Target, a DUF2612 domain-containing protein from Paracoccaceae: MAYAFPLTVAQFADILPIRELAFDIPEALELSETGGGEVLRADLGTRLWRGTVALGDMTSAETDEVMAMLDVLRRANGAFMFYDVRRPGPRLDPNGAILGAVSPTLMAINANLRDIRLQALPASYGLRRGDYLAFTYGSNPTRYALHRIAQPATANASGQTGWIEVSPSIRPGAVAGTAVSLIKASCKAIIVPGSVNPGRSKATLTMGVSFDFLQTLR

Starting design, a 66-residue helical minibinder: SYTEEEERFIEQIMSVRGYSLKAYLEAAYFFREYAEGGRGKLSEEEVEYYRRLAELSLDKARELMQ

The predicted pose of the binder on its target:
């Protein structure tokens, strides 16, 4: 059966035996130095989530599964949904037990594209700096937004927040009413070309498998 | 010939991999395989996007060979 891309977190991210993870959104900068050693920065535009995944030691069967998936993703126009597996939910609700089956939505997007309001949260639901949120926007294709909360927020008795700054900035096309994921908040990513390290096998174990990923906005 | 978004995406890949002939050639091959693997599965627009990324990567590789 042919794969439907992007692969879901259940199909890829959640099956990986991740030992180490770098998951970050660096600035897209061009750096230069003056004659006095001062570093000048020029933003190069869109910031993309990226990082490195290093896997733990794997049996032959585990290695076969992972390497087959990596082959699909790097040769078959594959993309996958990925999240910071170290932080699967908000700091004050890491497994989503308080959120439960509640589906929060975007209440408002500030015209400055840096602030949002959420609604339909449990009353007094707490969000902290560093929590993730994700939502979709656009069509043909659907786009996947991932943001880090840059300031704390608490939902009021009606389940609504005030303005919350997020990073990176909201891209055009996001609309109020859209469902927001707070648990396993994910972006769409590709394998960075040339980054797969197939590791080494010794006896029955494969060690040192790793790859880099980069968010794609397509 | 290339959009700003295409150029910036290749730049961000290189910020991860380094700005080298090898890295550009690996990206060119990768995106060529992406485009070919997508024929009949992705829209023609998406296939063309990956084909253009492959071309851009190859053009950058050529510049480094000078």
């Amino acid at each position: 059966m042919a794969y439907a891309f992007p692969l879901t977190v259940a199909q890829f991210a959640d099956i990986l035996p991740i030992r180490e993870l770098a998951f970050d959104i660096p600035e897209a900068l061009e750096l230069s130095e003056t004659g006095g050693g001062e570093v000048l920065r020029a933003d190069l535009g869109t910031r993309l989530w990226r990082g490195t995944v290093a896997l733990g030691d794997m049996t032959s069967a585990e290695t076969d599964e992972v390497m087959a998936m990596l082959d699909v993703l790097r040769r078959a126009n594959g993309a996958f949904m990925f999240y910071d597996v170290r932080r699967p939910g908000p700091r004050l609700d890491p497994n989503g037990a308080i959120l439960g089956a509640v589906s929060p939505t975007l209440m408002a997007i500030n015209a400055n594209l840096r602030d949002i309001r959420l609604q339909a949260l449990p009353a007094s639901y707490g969000l902290r700096r560093g929590d993730y949120l994700a939502f979709t926007y656009g069509s043909n294709p659907t786009r996947y937004a991932l943001h880090r909360i840059a300031q704390p927020a608490t939902a009021n008795a009606s389940g609504q927040t005030g303005w919350i700054e997020v990073s990176p900035s909201i891209r055009p096309g996001a609309v109020a009413g859209t469902a927001v994921s707070l648990i396993k908040a994910s972006c769409k990513a590709i394998i960075v070309p040339g980054s797969v390290n197939p590791g080494r096998s010794k006896a029955t174990l494969t060690m040192g498998v790793s790859f880099d990923f980069l968010q794609t906005l397509r | 010939s290339y959009t700003e978004e295409e150029e910036r995406f290749i730049e961000q890949i290189m910020s991860v991999r380094g700005y080298s002939l090898k890295a550009y050639l690996e990206a060119a091959y990768f995106f060529r395989e992406y485009a070919e693997g997508g024929r009949g599965k992705l829209s023609e627009e998406e296939v063309e996007y990956y084909r253009r990324l492959a071309e851009l990567s190859l053009d950058k590789a050529r510049e480094l060979m000078q």

The site on the target combines a hydrophobic patch (Leu48, Ile190, Val192, Pro193 and Leu214) with exposed loop backbone and several arginines, including Arg50, Arg74 and Arg218. The binder meets it mainly through helices 1 and 2.

All structures and binding outcomes here are computed predictions, not measurements. Each round edits the parent sequence, meaning the best binder so far, and is judged against it.

## Round 1: R8I, Y34N and G38F

Per the model, R8I, Y34N and G38F together probably lower affinity sharply. In the parent sequence, binder Arg8 hydrogen-bonds to the target backbone at Leu44, and binder Tyr34 does so at Leu73 and Gly78. Binder Gly38 only grazes target Asn77. The variant has no reliable placement. Lost hydrogen bonds or added bulk could be responsible, but the edits cannot be separated.

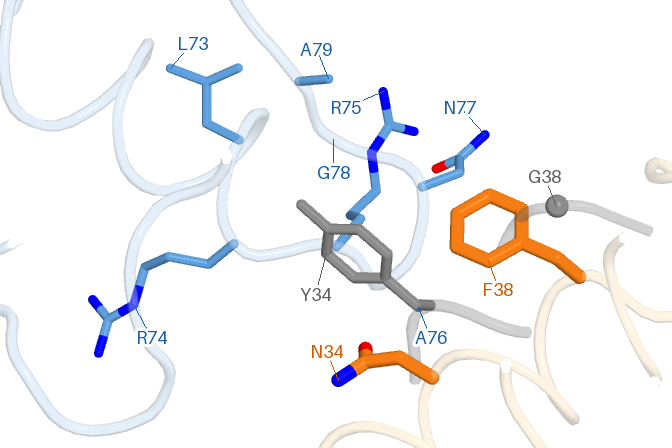
Y34N and G38F beside target Leu73 through Ala79, with old side chains gray, new ones orange and target residues blue. Throughout, dashed lines are the polar contacts of just the one model drawn; the text follows the consensus of the predictions, so the two can differ.

## Round 2: E5Y, F30E and G37Q

Compared with the parent sequence, the binder carrying E5Y, F30E and G37Q shows a large predicted loss of affinity. Binder Glu5 and Gly37 have little contact to lose, whereas Phe30 in helix 2 rests against target Arg74, Ile191 and Pro193. A charge in that partly nonpolar spot is a plausible cause, though no edit is isolated and the new binding geometry is uncertain.

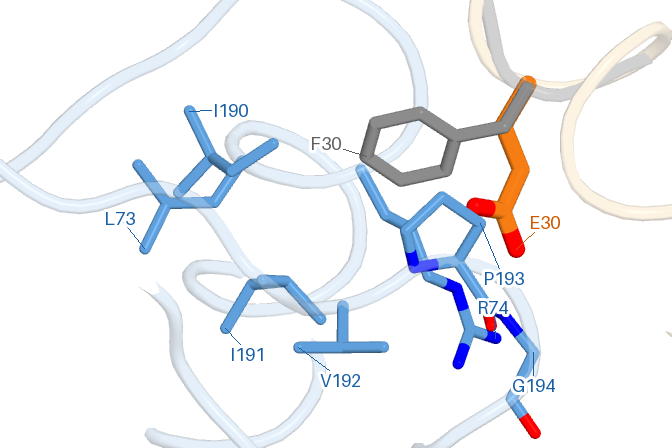
F30E laid onto the parent's pose, near target Arg74, Ile191 and Pro193.

## Round 3: F9D

The F9D variant is predicted to bind about as well as the parent sequence, and is not kept. Phe9 in binder helix 1 sits among target Leu48, Ile190, Leu214 and Thr216. With aspartate there, the binder docks differently, and Asp9 forms salt bridges with target Arg91 and Arg128 while touching Leu92. The tie therefore does not show that the original hydrophobic patch accepts a charge.

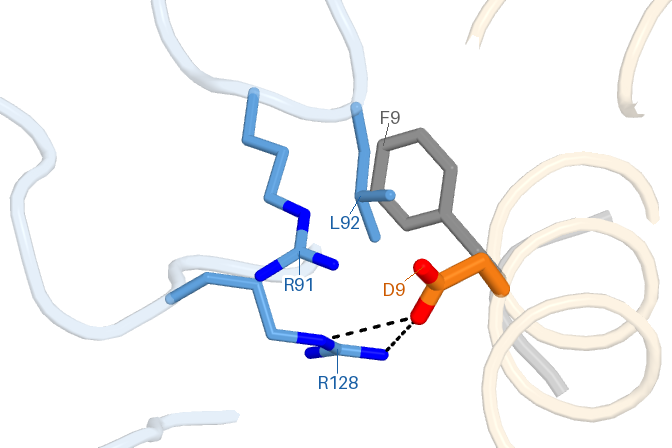
F9D with the old binder laid onto the new pose, near target Arg91, Leu92 and Arg128.

## Round 4: E5H

E5H is expected to strongly disfavor complex formation. Glu5 in binder helix 1 has no consistent target partner, and the histidine variant cannot be placed with confidence, so contacts do not explain the result. One possibility is that a negative charge helps near this arginine-rich site.

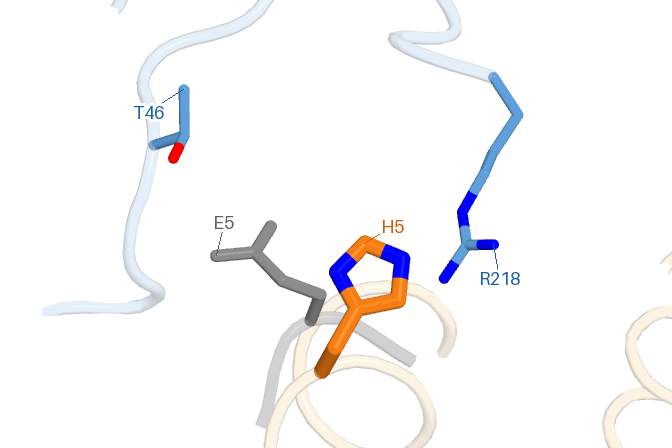
E5H with target Thr46 and Arg218.

## Round 5: Y49V

Y49V leaves the binder's modeled hold on the target much looser. Tyr49 in binder helix 3 lies against target Arg218, and no dependable complex emerges with valine. An aromatic ring offers arginine a broad face, which a short, branched side chain probably cannot replace.

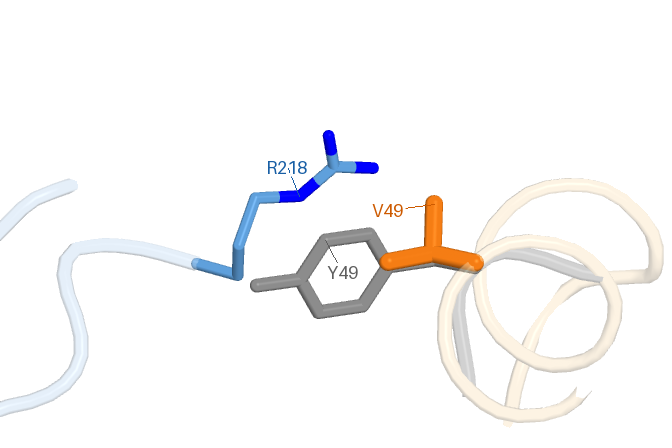
Y49V laid onto the parent's pose, beside target Arg218.

## Round 6: E26N

According to the model, E26N probably causes a steep drop in affinity. Glu26 in binder helix 2 touches target Gly194, while the variant's position is unresolved. That modest contact hardly explains the size of the loss, although removing a negative charge may again matter.

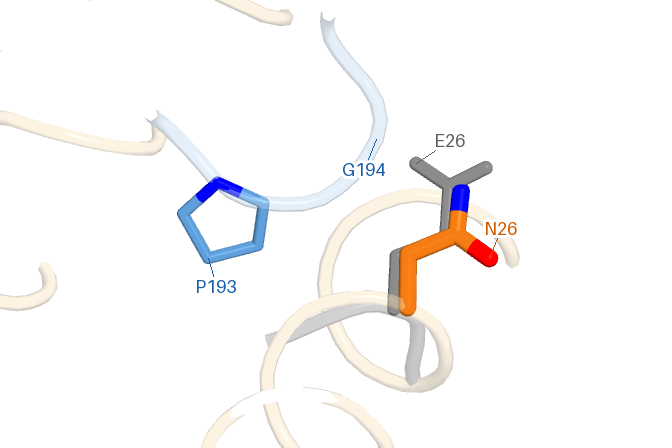
E26N near target Pro193 and Gly194.

## Round 7: I13F

Relative to the parent sequence, the I13F binder has far lower computed affinity. Ile13 in binder helix 1 meets the ring of target Pro193, and the variant finds no convincing fit. Phenylalanine is also hydrophobic, so its size or shape is the likelier problem.

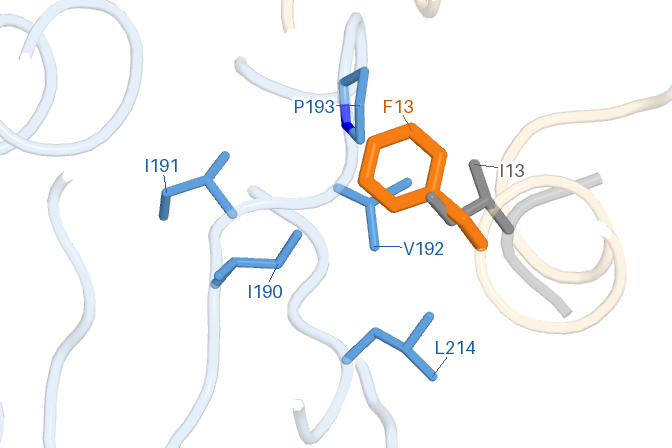
I13F laid onto the parent's pose, near target Ile190 through Pro193 and Leu214.

## Round 8: S43P

The S43P variant is predicted to bind better, and becomes the parent sequence. Neither serine nor proline at this binder loop position keeps in contact with the target. Elsewhere, binder Glu46 gains a salt bridge to target Arg218, while binder Arg8 loses its hydrogen bond to target Leu44 and its contact with Gly45. Proline restricts the backbone, so it may help by setting the loop and the following helix in place.

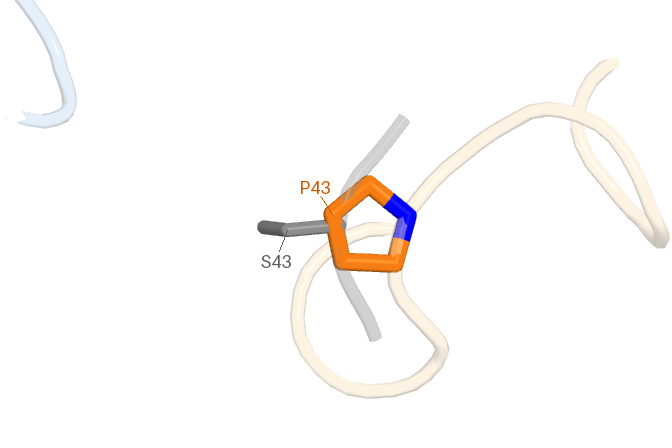
S43P, with no target residue close enough to be drawn.

## Round 9: F9M

In the model, F9M likely disfavors complex formation. Binder Met9 still reaches target Ile190 and Leu214, but gives up the ring's contacts with target Leu48 and Thr216. The slimmer, flexible chain appears to cover the patch less fully, and renewed contact between binder Arg8 and target Gly45 does not compensate.

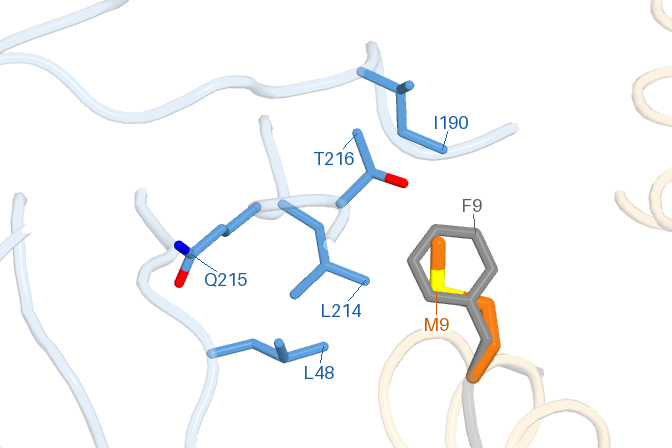
F9M among target Leu48, Ile190, Leu214 and Thr216.

## Round 10: G37S, G38R and Y49W

G37S, G38R and Y49W together leave the predicted hold far looser. In the parent sequence, both helix 2 glycines just brush target Ala76, and binder Tyr49 leans on target Arg218. The variant yields no trustworthy arrangement. Side chains in place of the glycines might crowd the target, but this round alone cannot assign blame.

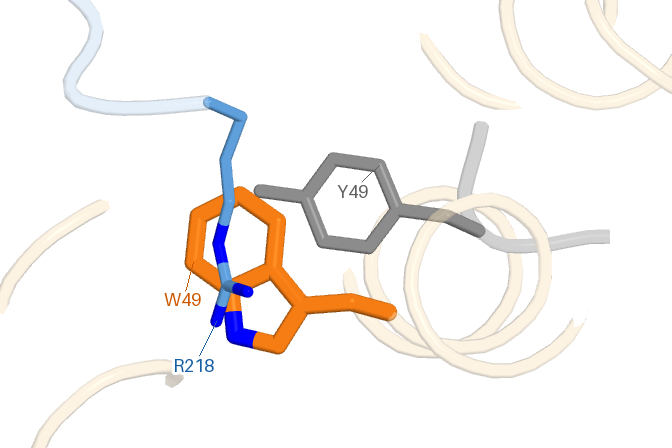
Y49W, one of the combined edits, beside target Arg218.

## Round 11: Y49W

Per the model, Y49W alone probably lowers affinity. Binder Trp49 retains the contact with target Arg218, and binder Phe30 gains one with target Ile191, but the salt bridge from binder Glu46 to Arg218 disappears. The larger ring may disturb that pairing. The loss is milder than in round 10, suggesting that the glycine edits added harm there.

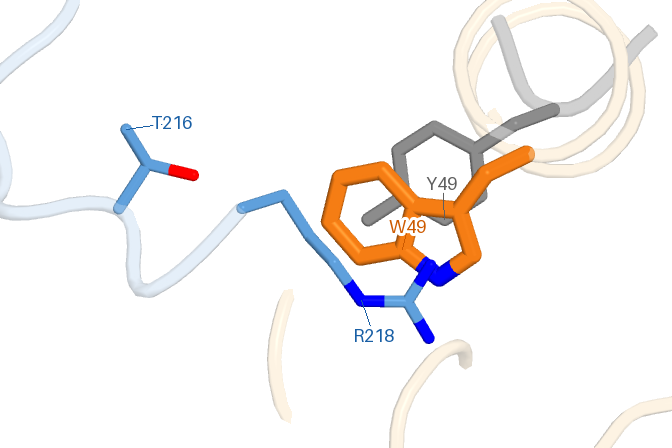
Y49W with target Thr216 and Arg218.

## Round 12: E5D

Compared with the parent sequence, the E5D binder shows essentially no change in predicted affinity, and is not kept. Binder Glu5 now has a salt bridge to target Arg218, whereas the shorter aspartate makes no lasting contact. Taken with E5H, this suggests that negative charge matters more here than that particular bridge.

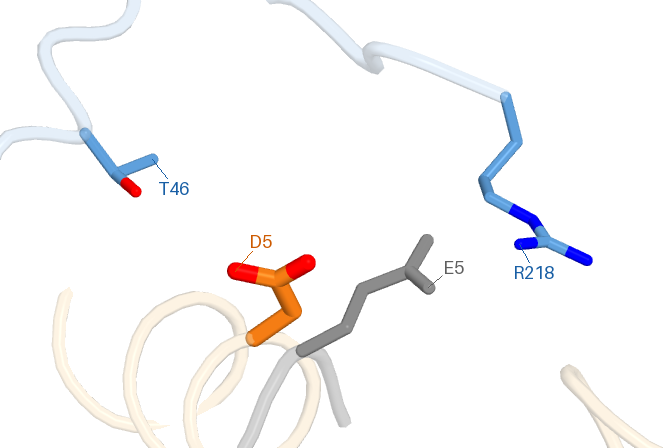
E5D near target Thr46 and Arg218.

## Round 13: F30D

The F30D variant is expected to bind far worse. Binder Phe30 lies against target Arg74 and Pro193. Aspartate still touches the proline, forms a salt bridge with the arginine and hydrogen-bonds to the backbone of target Gly194. However, binder Phe9, Ala27 and Phe31 lose contact with target Leu48, Pro193 and Ile190, respectively. The new polar bonds apparently cannot repay this wider loss of hydrophobic packing.

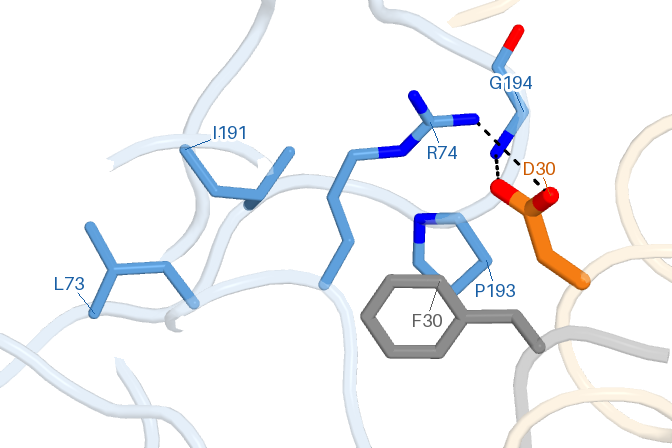
F30D near target Arg74, Pro193 and Gly194.

## Round 14: F9I

F9I is predicted to weigh heavily against complex formation. The binder's Phe9 ring spans target Leu48, Ile190, Leu214 and Thr216, while the isoleucine variant has no well-defined docking position. As with methionine, hydrophobicity alone seems insufficient, and branching close to the backbone may make the fit poorer still.

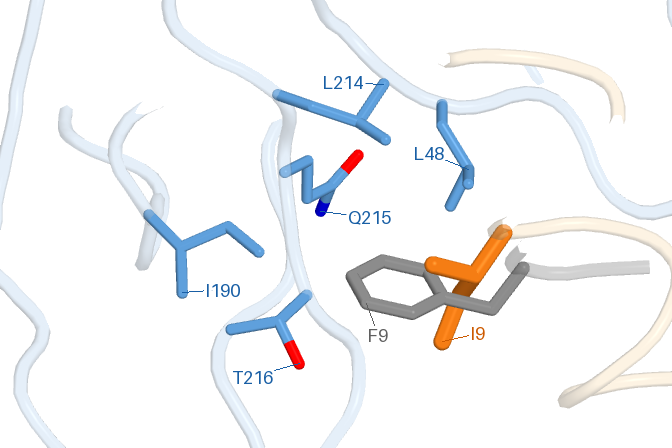
F9I among target Leu48, Ile190, Leu214 and Thr216.

## Round 15: S15Y, E26N and A27M

S15Y, E26N and A27M together greatly loosen the computed hold. In the parent sequence, binder Ser15 hydrogen-bonds to target Arg50, and binder Glu26 and Ala27 sit against target Gly194 and Pro193. The variant cannot be reliably positioned. E26N was damaging alone in round 6, so little can be concluded about the two bulkier replacements.

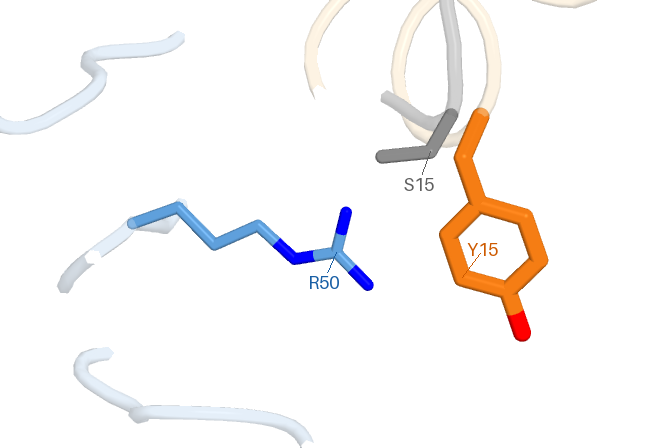
S15Y beside target Arg50.

## Round 16: R8N, V16I and L42R

According to the model, R8N, V16I and L42R together probably boost affinity greatly, and all three enter the parent sequence.

Binder Arg8 has a salt bridge to target Asp43 and touches Thr46, whereas Asn8 hydrogen-bonds to the Thr46 backbone. Further along helix 1, Ile16 keeps valine's contacts with target Arg50, Val192 and Asp212 and, being one carbon larger, also reaches Leu214. In the binder loop, Arg42 retains leucine's contact with target Asn77, adding contact with target Phe5 and a hydrogen bond to the backbone of target Tyr3.

Meanwhile, binder Glu46 trades its bridge to target Arg218 for contact with Asn77, and binder Gln12 loses its hydrogen bond to target Thr46. Fuller packing and new backbone bonds could both contribute, but no single edit can be credited.

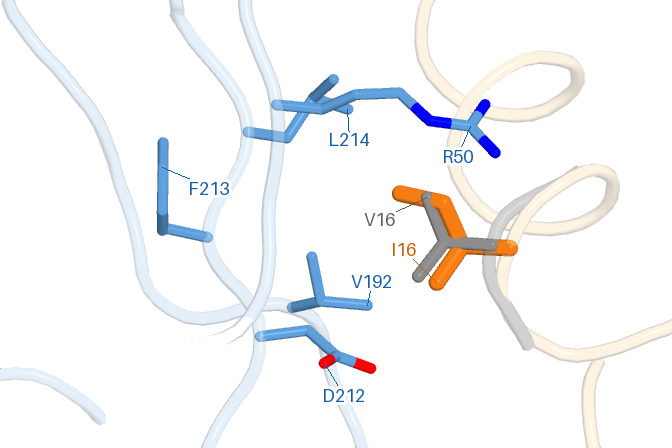
V16I with target Arg50, Val192, Asp212 and Leu214.

## Round 17: Y34L

Against the parent sequence, the Y34L binder shows a gain in predicted affinity, and the edit is carried forward. Tyr34 in binder helix 2 contacts target Arg74, Arg75, Asn77 and Gly78, with hydrogen bonds to the backbone of the latter two. Leucine drops those bonds and settles against target Arg74, Arg75, Ala76 and Gly78.

Elsewhere, binder Glu5 gains a salt bridge to target Arg143. Binder Gln12 recovers its bond to target Thr46 while leaving Leu214, and binder Glu46 and Tyr50 lose touch with target Asn77. The smaller side chain may let the whole binder seat more favorably.

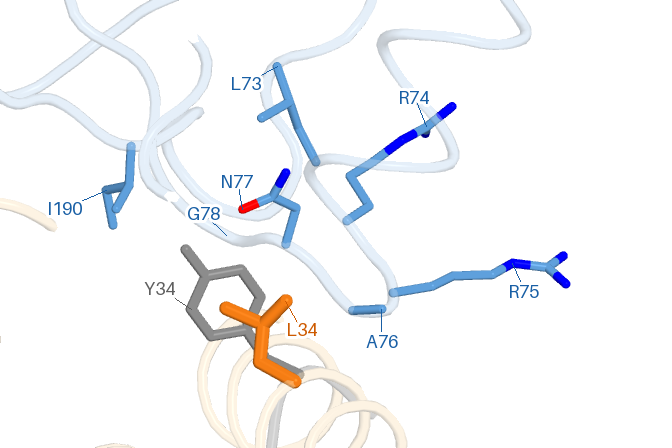
Y34L beside target Leu73 through Gly78 and Ile190.

## Round 18: I13T

The I13T variant is predicted to bind far worse, and is not kept. Like isoleucine, binder Thr13 touches target Pro193. Binder Leu34 loses contact with target Arg74, while binder Gln12 regains target Leu214. These small shifts explain little, but threonine may bury an unpaired hydroxyl. Together with I13F, the result suggests that both size and nonpolar character matter here.

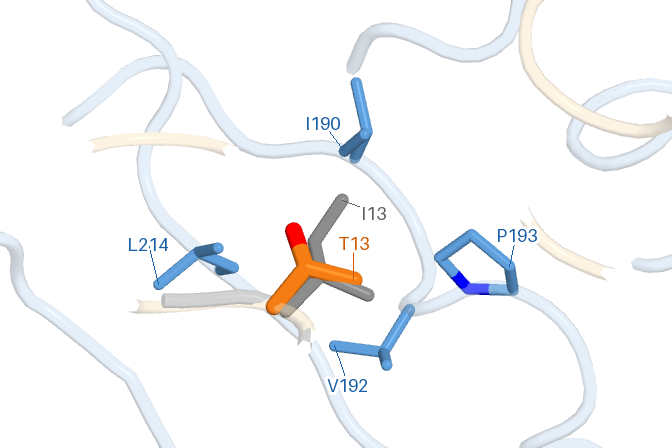
I13T near target Ile190, Val192, Pro193 and Leu214.

## Best design

The best design overall comes from round 17: SYTEEEENFIEQIMSIRGYSLKAYLEAAYFFRELAEGGRGKRPEEEVEYYRRLAELSLDKARELMQ

It carries R8N, V16I, Y34L, L42R and S43P. It is predicted to bind far better than the starting design, and its interface is modeled with confidence.

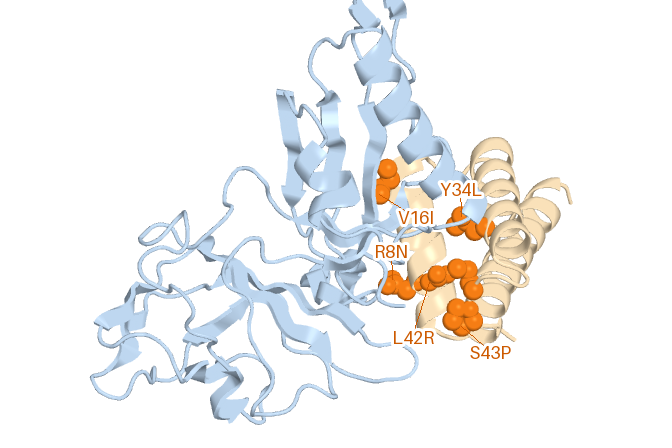
The whole final complex, with the target pale blue, the binder pale orange and side chains that differ from the start as orange spheres.

## What the target wants

The predictions favor a closely fitted hydrophobic center: binder Phe9 across target Leu48, Ile190 and Leu214, with binder Ile13 and Phe30 against target Pro193. Binder Ala27 and Phe31 also contact that proline, and binder Arg17 bonds to the backbone there, though none is tested alone.

Around this center, the binder fares best with leucine at 34, tyrosine at 49 against target Arg218, proline at loop position 43, an acidic residue at 5 and glutamate at 26. Binder Asn8, Ile16 and Arg42 are favored as a set.

The predictions argue against a negative charge at binder position 30, a bulky aromatic or small polar residue at 13, methionine or isoleucine at 9, and valine or tryptophan at 49. They also discourage removing the charge at 5 or 26, or trading central packing for a salt bridge.